Q: What chemical problem does this site on the DUF4240 domain-containing protein pose?

A: It mixes many acidic side chains with aromatic rings and a pair of arginines. A binder has to cover the rings while finding partners for charges of both signs. Nothing here comes from an assay: the structures and all effects on binding are a model's predictions.

Q: The target sequence is: MTISAPLTADDFWASIEDAWATIPDAAAARAALIAGPTEGEETLDYEAASALEPHLRPFLAALKTTLQAYTQPQLAAWDAHITQALYDIDREDVHAATDGSDDGFLYARGFIVAVGKDYYDKVNAQPSTYAIEDAEFESICYEAAHVHDARFGEWPPRTVSRESGSNKAGWPSMSRQ

The starting design, a 63-residue minibinder, is: MSEPEMKAAARRFVEDHRARSLAAASDRRLRRELLAQAKRENPGIDPDRLRELLHLYIMELAQ

Co-folded model of the target and the binder:
Amino acid sequence: MTISAPLTADDFWASIEDAWATIPDAAAARAALIAGPTEGEETLDYEAASALEPHLRPFLAALKTTLQAYTQPQLAAWDAHITQALYDIDREDVHAATDGSDDGFLYARGFIVAVGKDYYDKVNAQPSTYAIEDAEFESICYEAAHVHDARFGEWPPRTVSRESGSNKAGWPSMSRQ
Amino acid sequence: MSEPEMKAAARRFVEDHRARSLAAASDRRLRRELLAQAKRENPGIDPDRLRELLHLYIMELAQ
């Protein structure tokens, strides 16, 4: 890019879709997650996530290629967007539907973001239905920050915290701890 | 603790546990075990930053 246009939230989500577009073998697994539980079932199960698991590493490699092409402001914005997406689902209802540990919950939210906006929006709206216990993806949480550090010698600026429990509004039963 | 000091400590930990760190790049359970150990050995480092740095150097090692 010769002009430093802001990288928007839509651009962030599009970059995730573009990375998945390079891996057509993952399309059925992603579609199953977006489709949700089969009739008669209340929740998705781990088999839905396990079908996607072998594609997470190639997905990250494809995404990293895109991140390497960004300008410094674009890369920092991308990191800010994933951080905000992780923060927005840092809530006790999502936590109850995923992993119970603080680190595990961060990685579970990483998985939810990595599947893409369609799945992310469904978990955001109905976490008990769409979130999957034990589905984790740590690397996406910091990939842009690591790329930024390697290319520019520093981490991108902090925006909100991606850490579990940081979104105080999402934890009403623990509002004073 | 400064960022260079935290980076040095995380890198040292990965080198001190090189075989396990290499295995942990593809084993999320082992990566969690190493992180727990790194937190115990480095209580002066912000544990959230330590997690990020440990991940960075584990993945760097496995390249």

How do they meet?

A: The binder's helix 3 offers R28, R31, R32 and K39 to the target's E136, E138 and D103. Helix 4 lies against the target's Y142, H146 and W155, and K7 in helix 1 pairs with the target's D149. This design is the first parent, and any mutant that improves on its parent replaces it.

Q: What does E3→H do in helix 1?

A: It comes out ahead in the prediction and becomes the parent. The glutamate only grazed the target's W155, whereas histidine rests against that ring and hydrogen-bonds to the target's D149. Replacing a negative charge near an aspartate with a hydrogen-bond donor plausibly helps.

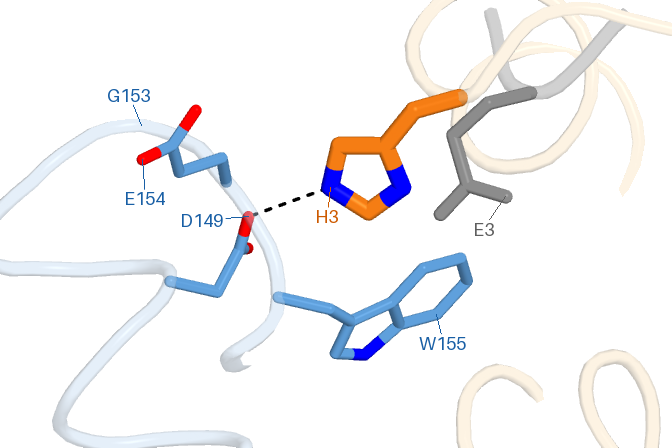
E3→H near the target's D149 and W155, with the old side chain gray, the new one orange and target residues blue. Each close-up shows one of several predicted models, with close polar atoms joined by dashes; some don't hold up in repeat predictions, and the text doesn't count them.

Q: And R28→I/R31→W, in helix 3?

A: The prediction puts it far behind, with no reliable placement on the target. The arginines formed salt bridges with the target's E136 and E138. Neither hydrophobic replacement can do that, a likely cost, though their separate effects are unknown.

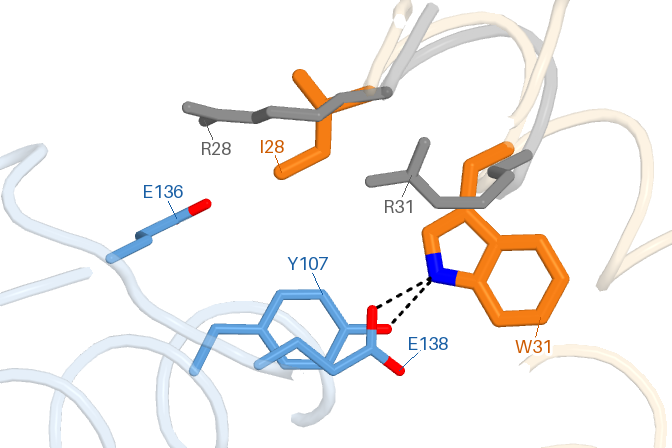
R28→I/R31→W with the target's Y107, E136 and E138.

Q: What about R32→N/D48→R, spanning helices 3 and 4?

A: This mutant comes out far behind, and the model cannot settle on a pose. Asparagine gives up R32's salt bridge to the target's E136. D48 sat near the like-charged E163, which makes arginine look attractive, but that target loop also carries R158 and R162, which could repel it.

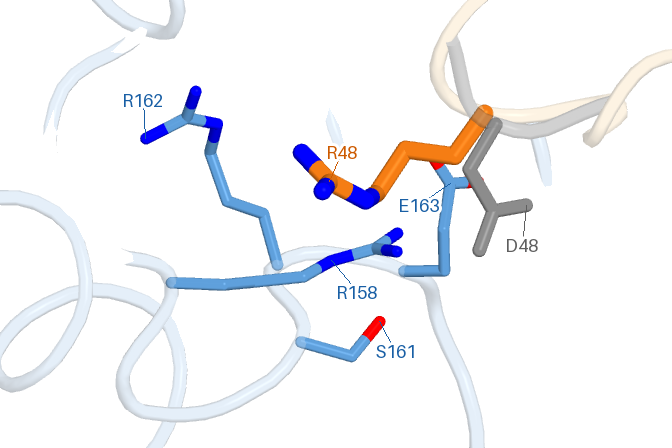
D48→R laid onto the parent's pose, near the target's R158, R162 and E163.

Q: How does R51→G/H55→Y fare in helix 4?

A: Far ahead in the prediction, so both mutations carry forward. Tyrosine keeps histidine's contacts with the target's E138, S139 and Y142, including the hydrogen bond to S139. Glycine surrenders R51's salt bridges to the target's D103 and E163 and only brushes Y142, while the binder's K39 and P47 now reach E163. Less bulk at 51 or a larger ring at 55 may seat the helix better, but the contacts do not explain so large a gain.

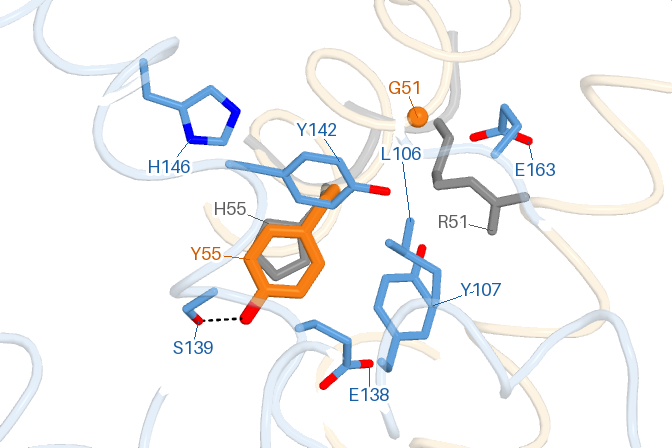
R51→G/H55→Y among the target's Y107, E138, S139, Y142 and E163.

Q: What happens with H3→S/M6→F/D46→E/L56→S?

A: It lands far behind in the prediction, without a dependable pose. In the parent, H3 and M6 touch the target's W155, the loop residue D46 pairs with its R158, and L56 in helix 4 covers its H146. The small serines probably lose packing, but no single mutation can be blamed.

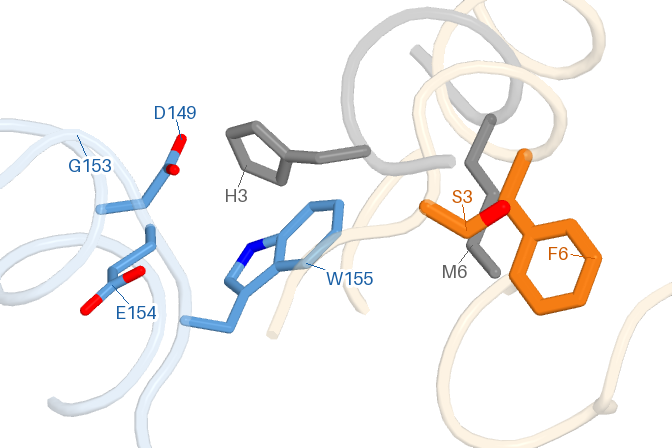
H3→S and M6→F near the target's D149 and W155.

Q: And K39→R/R49→D, in helices 3 and 4?

A: The model places it far behind and leaves its docking uncertain. K39 paired with the target's E163, a bond arginine could in principle keep. R49 lay against the target's W155 and hydrogen-bonded to the backbone of P156, which aspartate cannot reproduce.

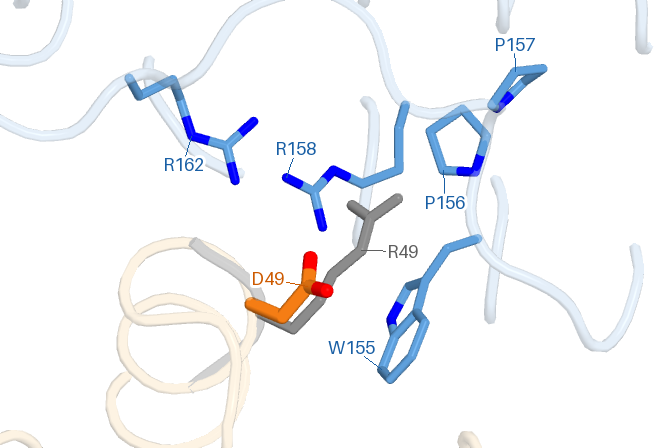
R49→D laid onto the parent's pose, near the target's W155, P156 and R158.

Q: What does R49→D do alone?

A: It also comes out far behind, with no trustworthy pose, so this mutation suffices to upset the predicted complex. In this parent, arginine's contacts with the target's W155 and P156 apparently outweigh any repulsion from its R162.

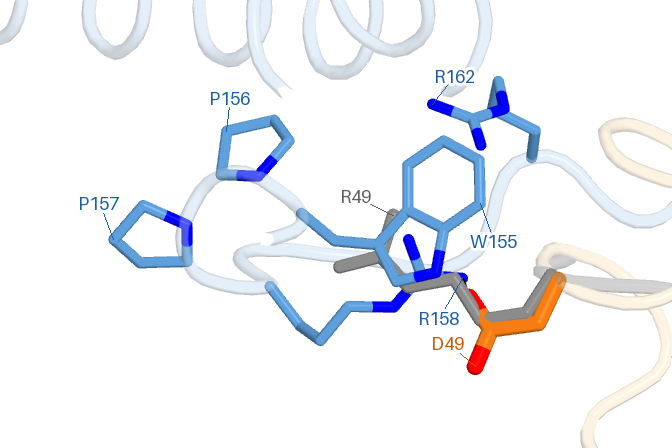
R49→D with the target's W155, P156, R158 and R162.

Q: What about P47→R/R49→D/E52→P/A62→G, all in helix 4?

A: This one comes out ahead in the prediction, and all four pass into the parent. D49 now packs against and hydrogen-bonds to the target's W155, and forms a salt bridge with its R158. P52 loses glutamate's bridge to the target's R162 but nestles against Y142, H146 and W155. R47 touches the target's E163 as proline did, and position 62 makes no lasting contact either way.

So the aspartate that fell behind alone is accommodated in this company. Removing the neighboring negative charge at 52 may allow that, though no mutant isolates the effect.

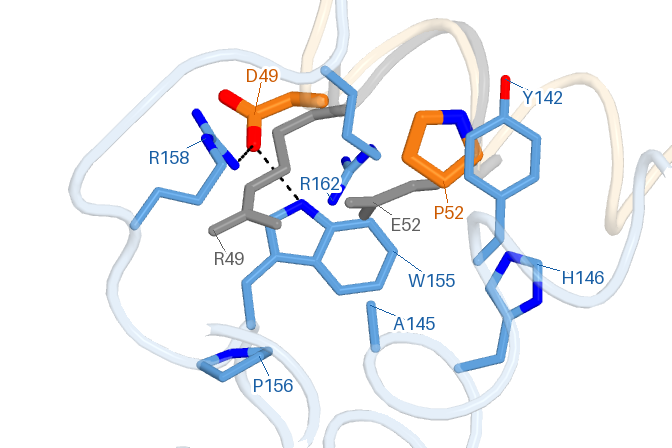
R49→D and E52→P among the target's Y142, H146, W155, R158 and R162.

Q: How does A36→R/P52→F compare?

A: It comes out about level in the prediction, and the parent stays. In helix 3, R36 turns a glancing contact with the target's D103 into a salt bridge. F52 covers the same three rings as proline, plus the target's A145. Meanwhile the binder's H3 loses D149 and its L35 loses Y107, so gains and losses may cancel.

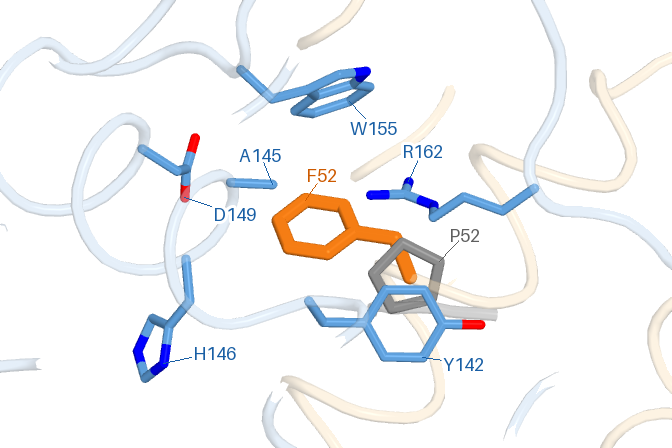
P52→F with the target's Y142, A145, H146 and W155.

Q: And R28→W/R31→E/D49→E/P52→A?

A: The prediction leaves it far behind, with no convincing pose. The salt bridges to the target's E136 and E138 from positions 28 and 31 become impossible, and E31 could repel E138. The longer acid at 49 and smaller side chain at 52 may also disturb the fit around the target's W155.

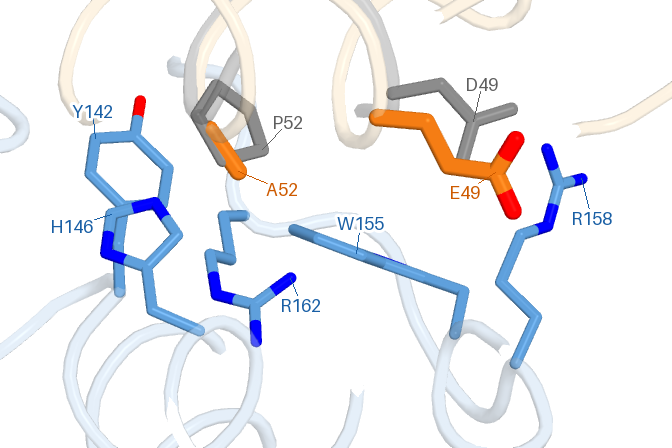
D49→E and P52→A near the target's Y142, H146, W155 and R158.

Q: What does D48→S do in helix 4?

A: It comes out far behind in the prediction. Aspartate packed against the target's R158 and S161 and hydrogen-bonded to S161 and the backbone of R162. Serine bonds to R158 and keeps a main-chain link to R162, but loses the other two hydrogen bonds. That network seems worth more than relief from the like charge of the target's E163.

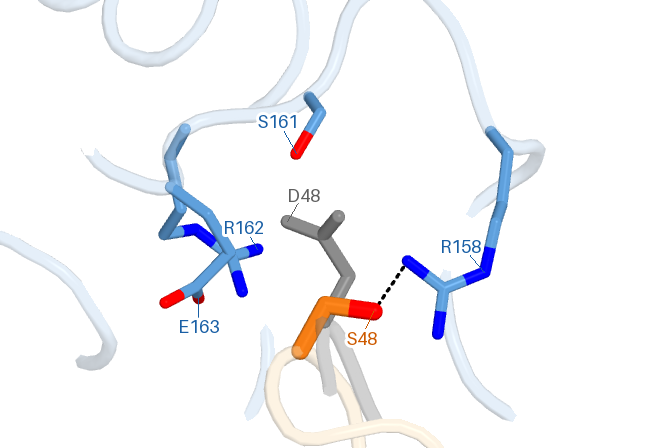
D48→S beside the target's R158, S161, R162 and E163.

Q: What about D46→T/D48→W/P52→R/L56→Y?

A: Far behind, and the model finds no secure way to dock it. Two aspartates that engaged the target's R158 disappear, while a positive charge arrives near its R162. Tyrosine may also be too large where L56 met the target's H146. Any of these could contribute.

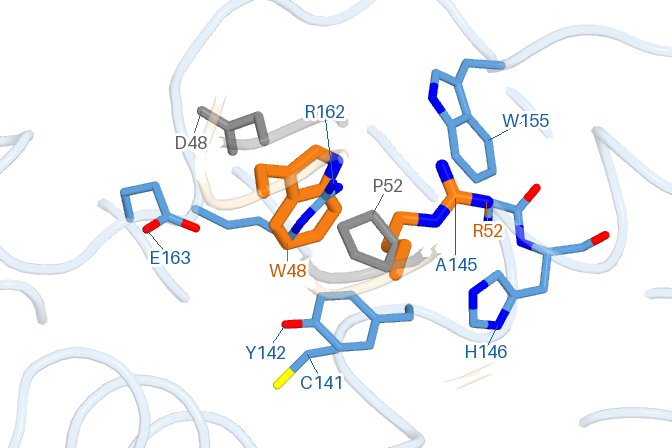
D48→W and P52→R laid onto the parent's pose, near the target's Y142, W155 and R162.

Q: How does H3→K/A36→N/K39→Y/G51→I fare?

A: It ends up far behind in the prediction. K3 still touches the target's W155 but loses the hydrogen bond to D149. Y39 gives up salt bridges to the target's D103 and E163 and finds no partner. N36 gains a hydrogen bond to D103, while I51 merely skims the target's Y107 and Y142. The lost polar contacts probably outweigh these additions.

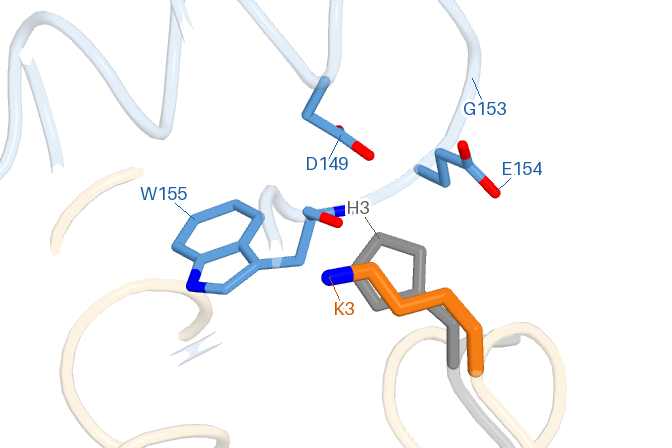
H3→K near the target's D149 and W155.

Q: And H3→R/R32→L/D49→R/G62→A?

A: The model puts this mutant far behind, although R3 pairs with the target's D149 and reaches G153 and E154. L32 keeps arginine's packing against the target's D103, G104 and Y107 but loses the bridge to E136. R49 regains the bond to the target's P156, at the price of the R158 salt bridge and a like charge near R162. Position 62 stays uninvolved. The changed charges at 32 and 49 are plausible causes.

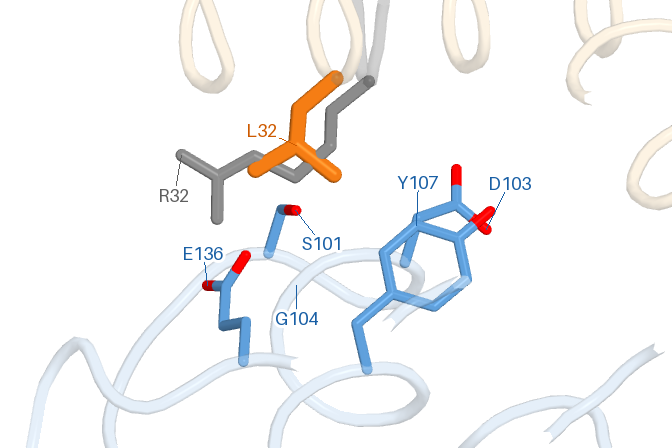
R32→L with the target's D103, G104, Y107 and E136.

Q: What happens with R32→K/L35→E/A36→I/L53→F?

A: It comes out far behind, its pose unresolved. Lysine keeps R32's charge but may not match its packing, and E35 puts an acid where leucine touched the target's Y107, in an already acidic patch. I36 and F53 add bulk near the target's D103 and W155, respectively. Their shares cannot be separated.

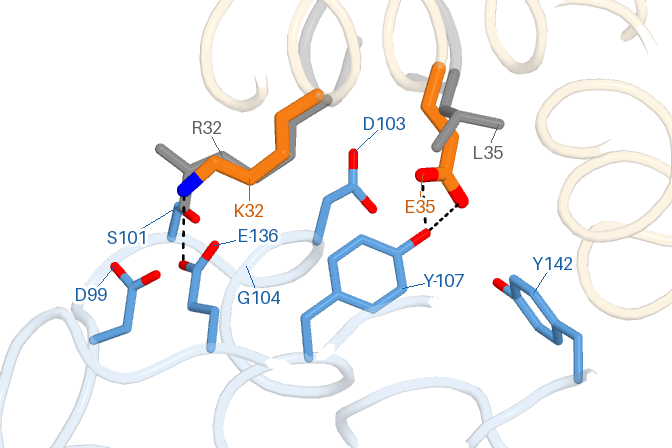
R32→K and L35→E near the target's D103, Y107 and E136.

Q: What about L53→F/Y55→W in helix 4?

A: In the prediction it falls far behind, with no believable complex. L53 lay against the target's W155, and Y55 against its E138, S139 and Y142. Both replacements are larger, so crowding at either position is a reasonable guess.

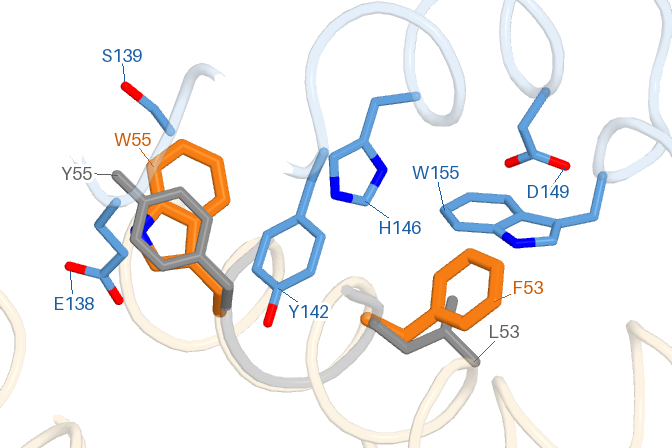
L53→F/Y55→W with the target's E138, S139, Y142 and W155.

Q: And H3→E/R28→S/P52→E/Y55→F?

A: This mutant comes out far behind in the prediction. E3 swaps a hydrogen bond to the target's D149 for a like charge, and S28 loses E136. E52 pairs with the target's R158 and R162 but leaves W155, while the binder's D48 loses its hydrogen bond to S161. F55 keeps tyrosine's packing and adds the target's H146. The new salt bridges apparently cannot offset the losses.

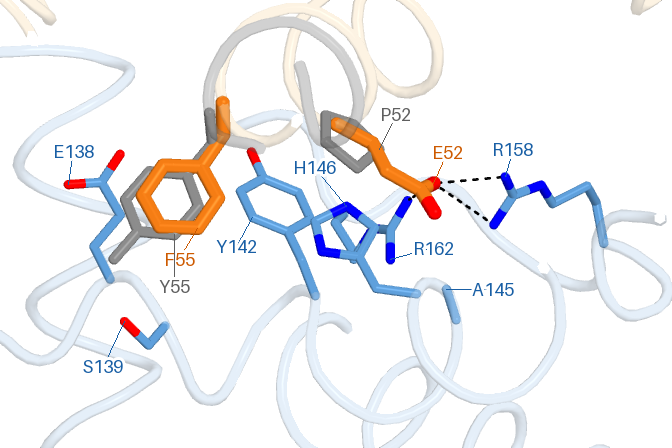
P52→E and Y55→F among the target's Y142, H146, R158 and R162.

Q: How does K7→I/R32→E compare?

A: It comes out behind in the prediction. I7 loses the salt bridge to the target's D149. E32 hydrogen-bonds to the target's S101, but abandons E136 and sits beside the like-charged D103, and the binder's K39 loses both its bridges. Although the binder's R47 picks those up, less positive charge seems to suit this acidic surface poorly.

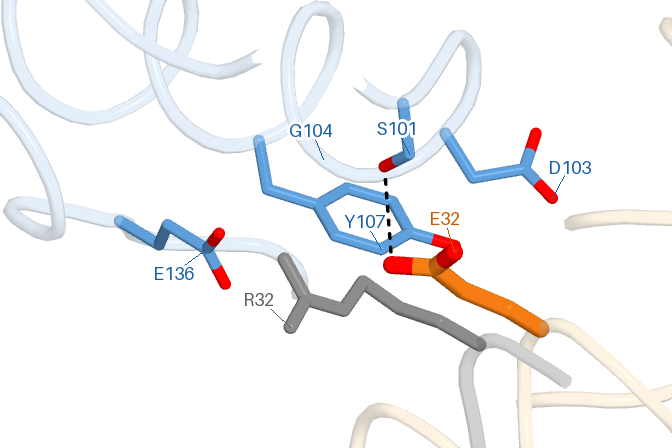
R32→E near the target's S101, D103 and E136.

Q: Which design is best overall?

A: The one carrying E3→H/P47→R/R49→D/R51→G/E52→P/H55→Y/A62→G. It comes out far ahead of the start in the prediction, with a confidently modelled interface.

Its sequence is: MSHPEMKAAARRFVEDHRARSLAAASDRRLRRELLAQAKRENPGIDRDDLGPLLYLYIMELGQ

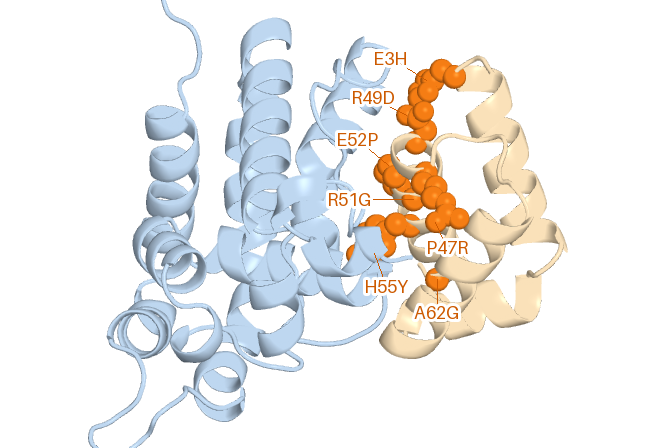
The final complex, with the target pale blue, the binder pale orange and side chains that differ from the start as orange spheres.

Q: What does this target want from a binder?

A: The predictions favor charges matched patch by patch. On helix 3, that means arginines at 28, 31 and 32 facing the target's E136 and E138, and K39 facing its D103 and E163. On helix 1, H3 and K7 engage the target's D149. The binder's D46, D48 and D49 meet the target loop bearing R158 and R162, with D48 the best supported by a single mutation. D49 is favored only alongside the mutations that arrived with it.

Between the charges, the predictions favor close nonpolar packing: L35 on the target's Y107, proline or perhaps phenylalanine at 52 among its Y142, H146 and W155, leucines at 53 and 56, and Y55 together with G51.

They disfavor stripping positive charge from helix 3, putting an acid at 3, replacing D48, and enlarging 53 and 55 together. Most of this rests on combined mutations, so the overall pattern is firmer than the verdict on any one position.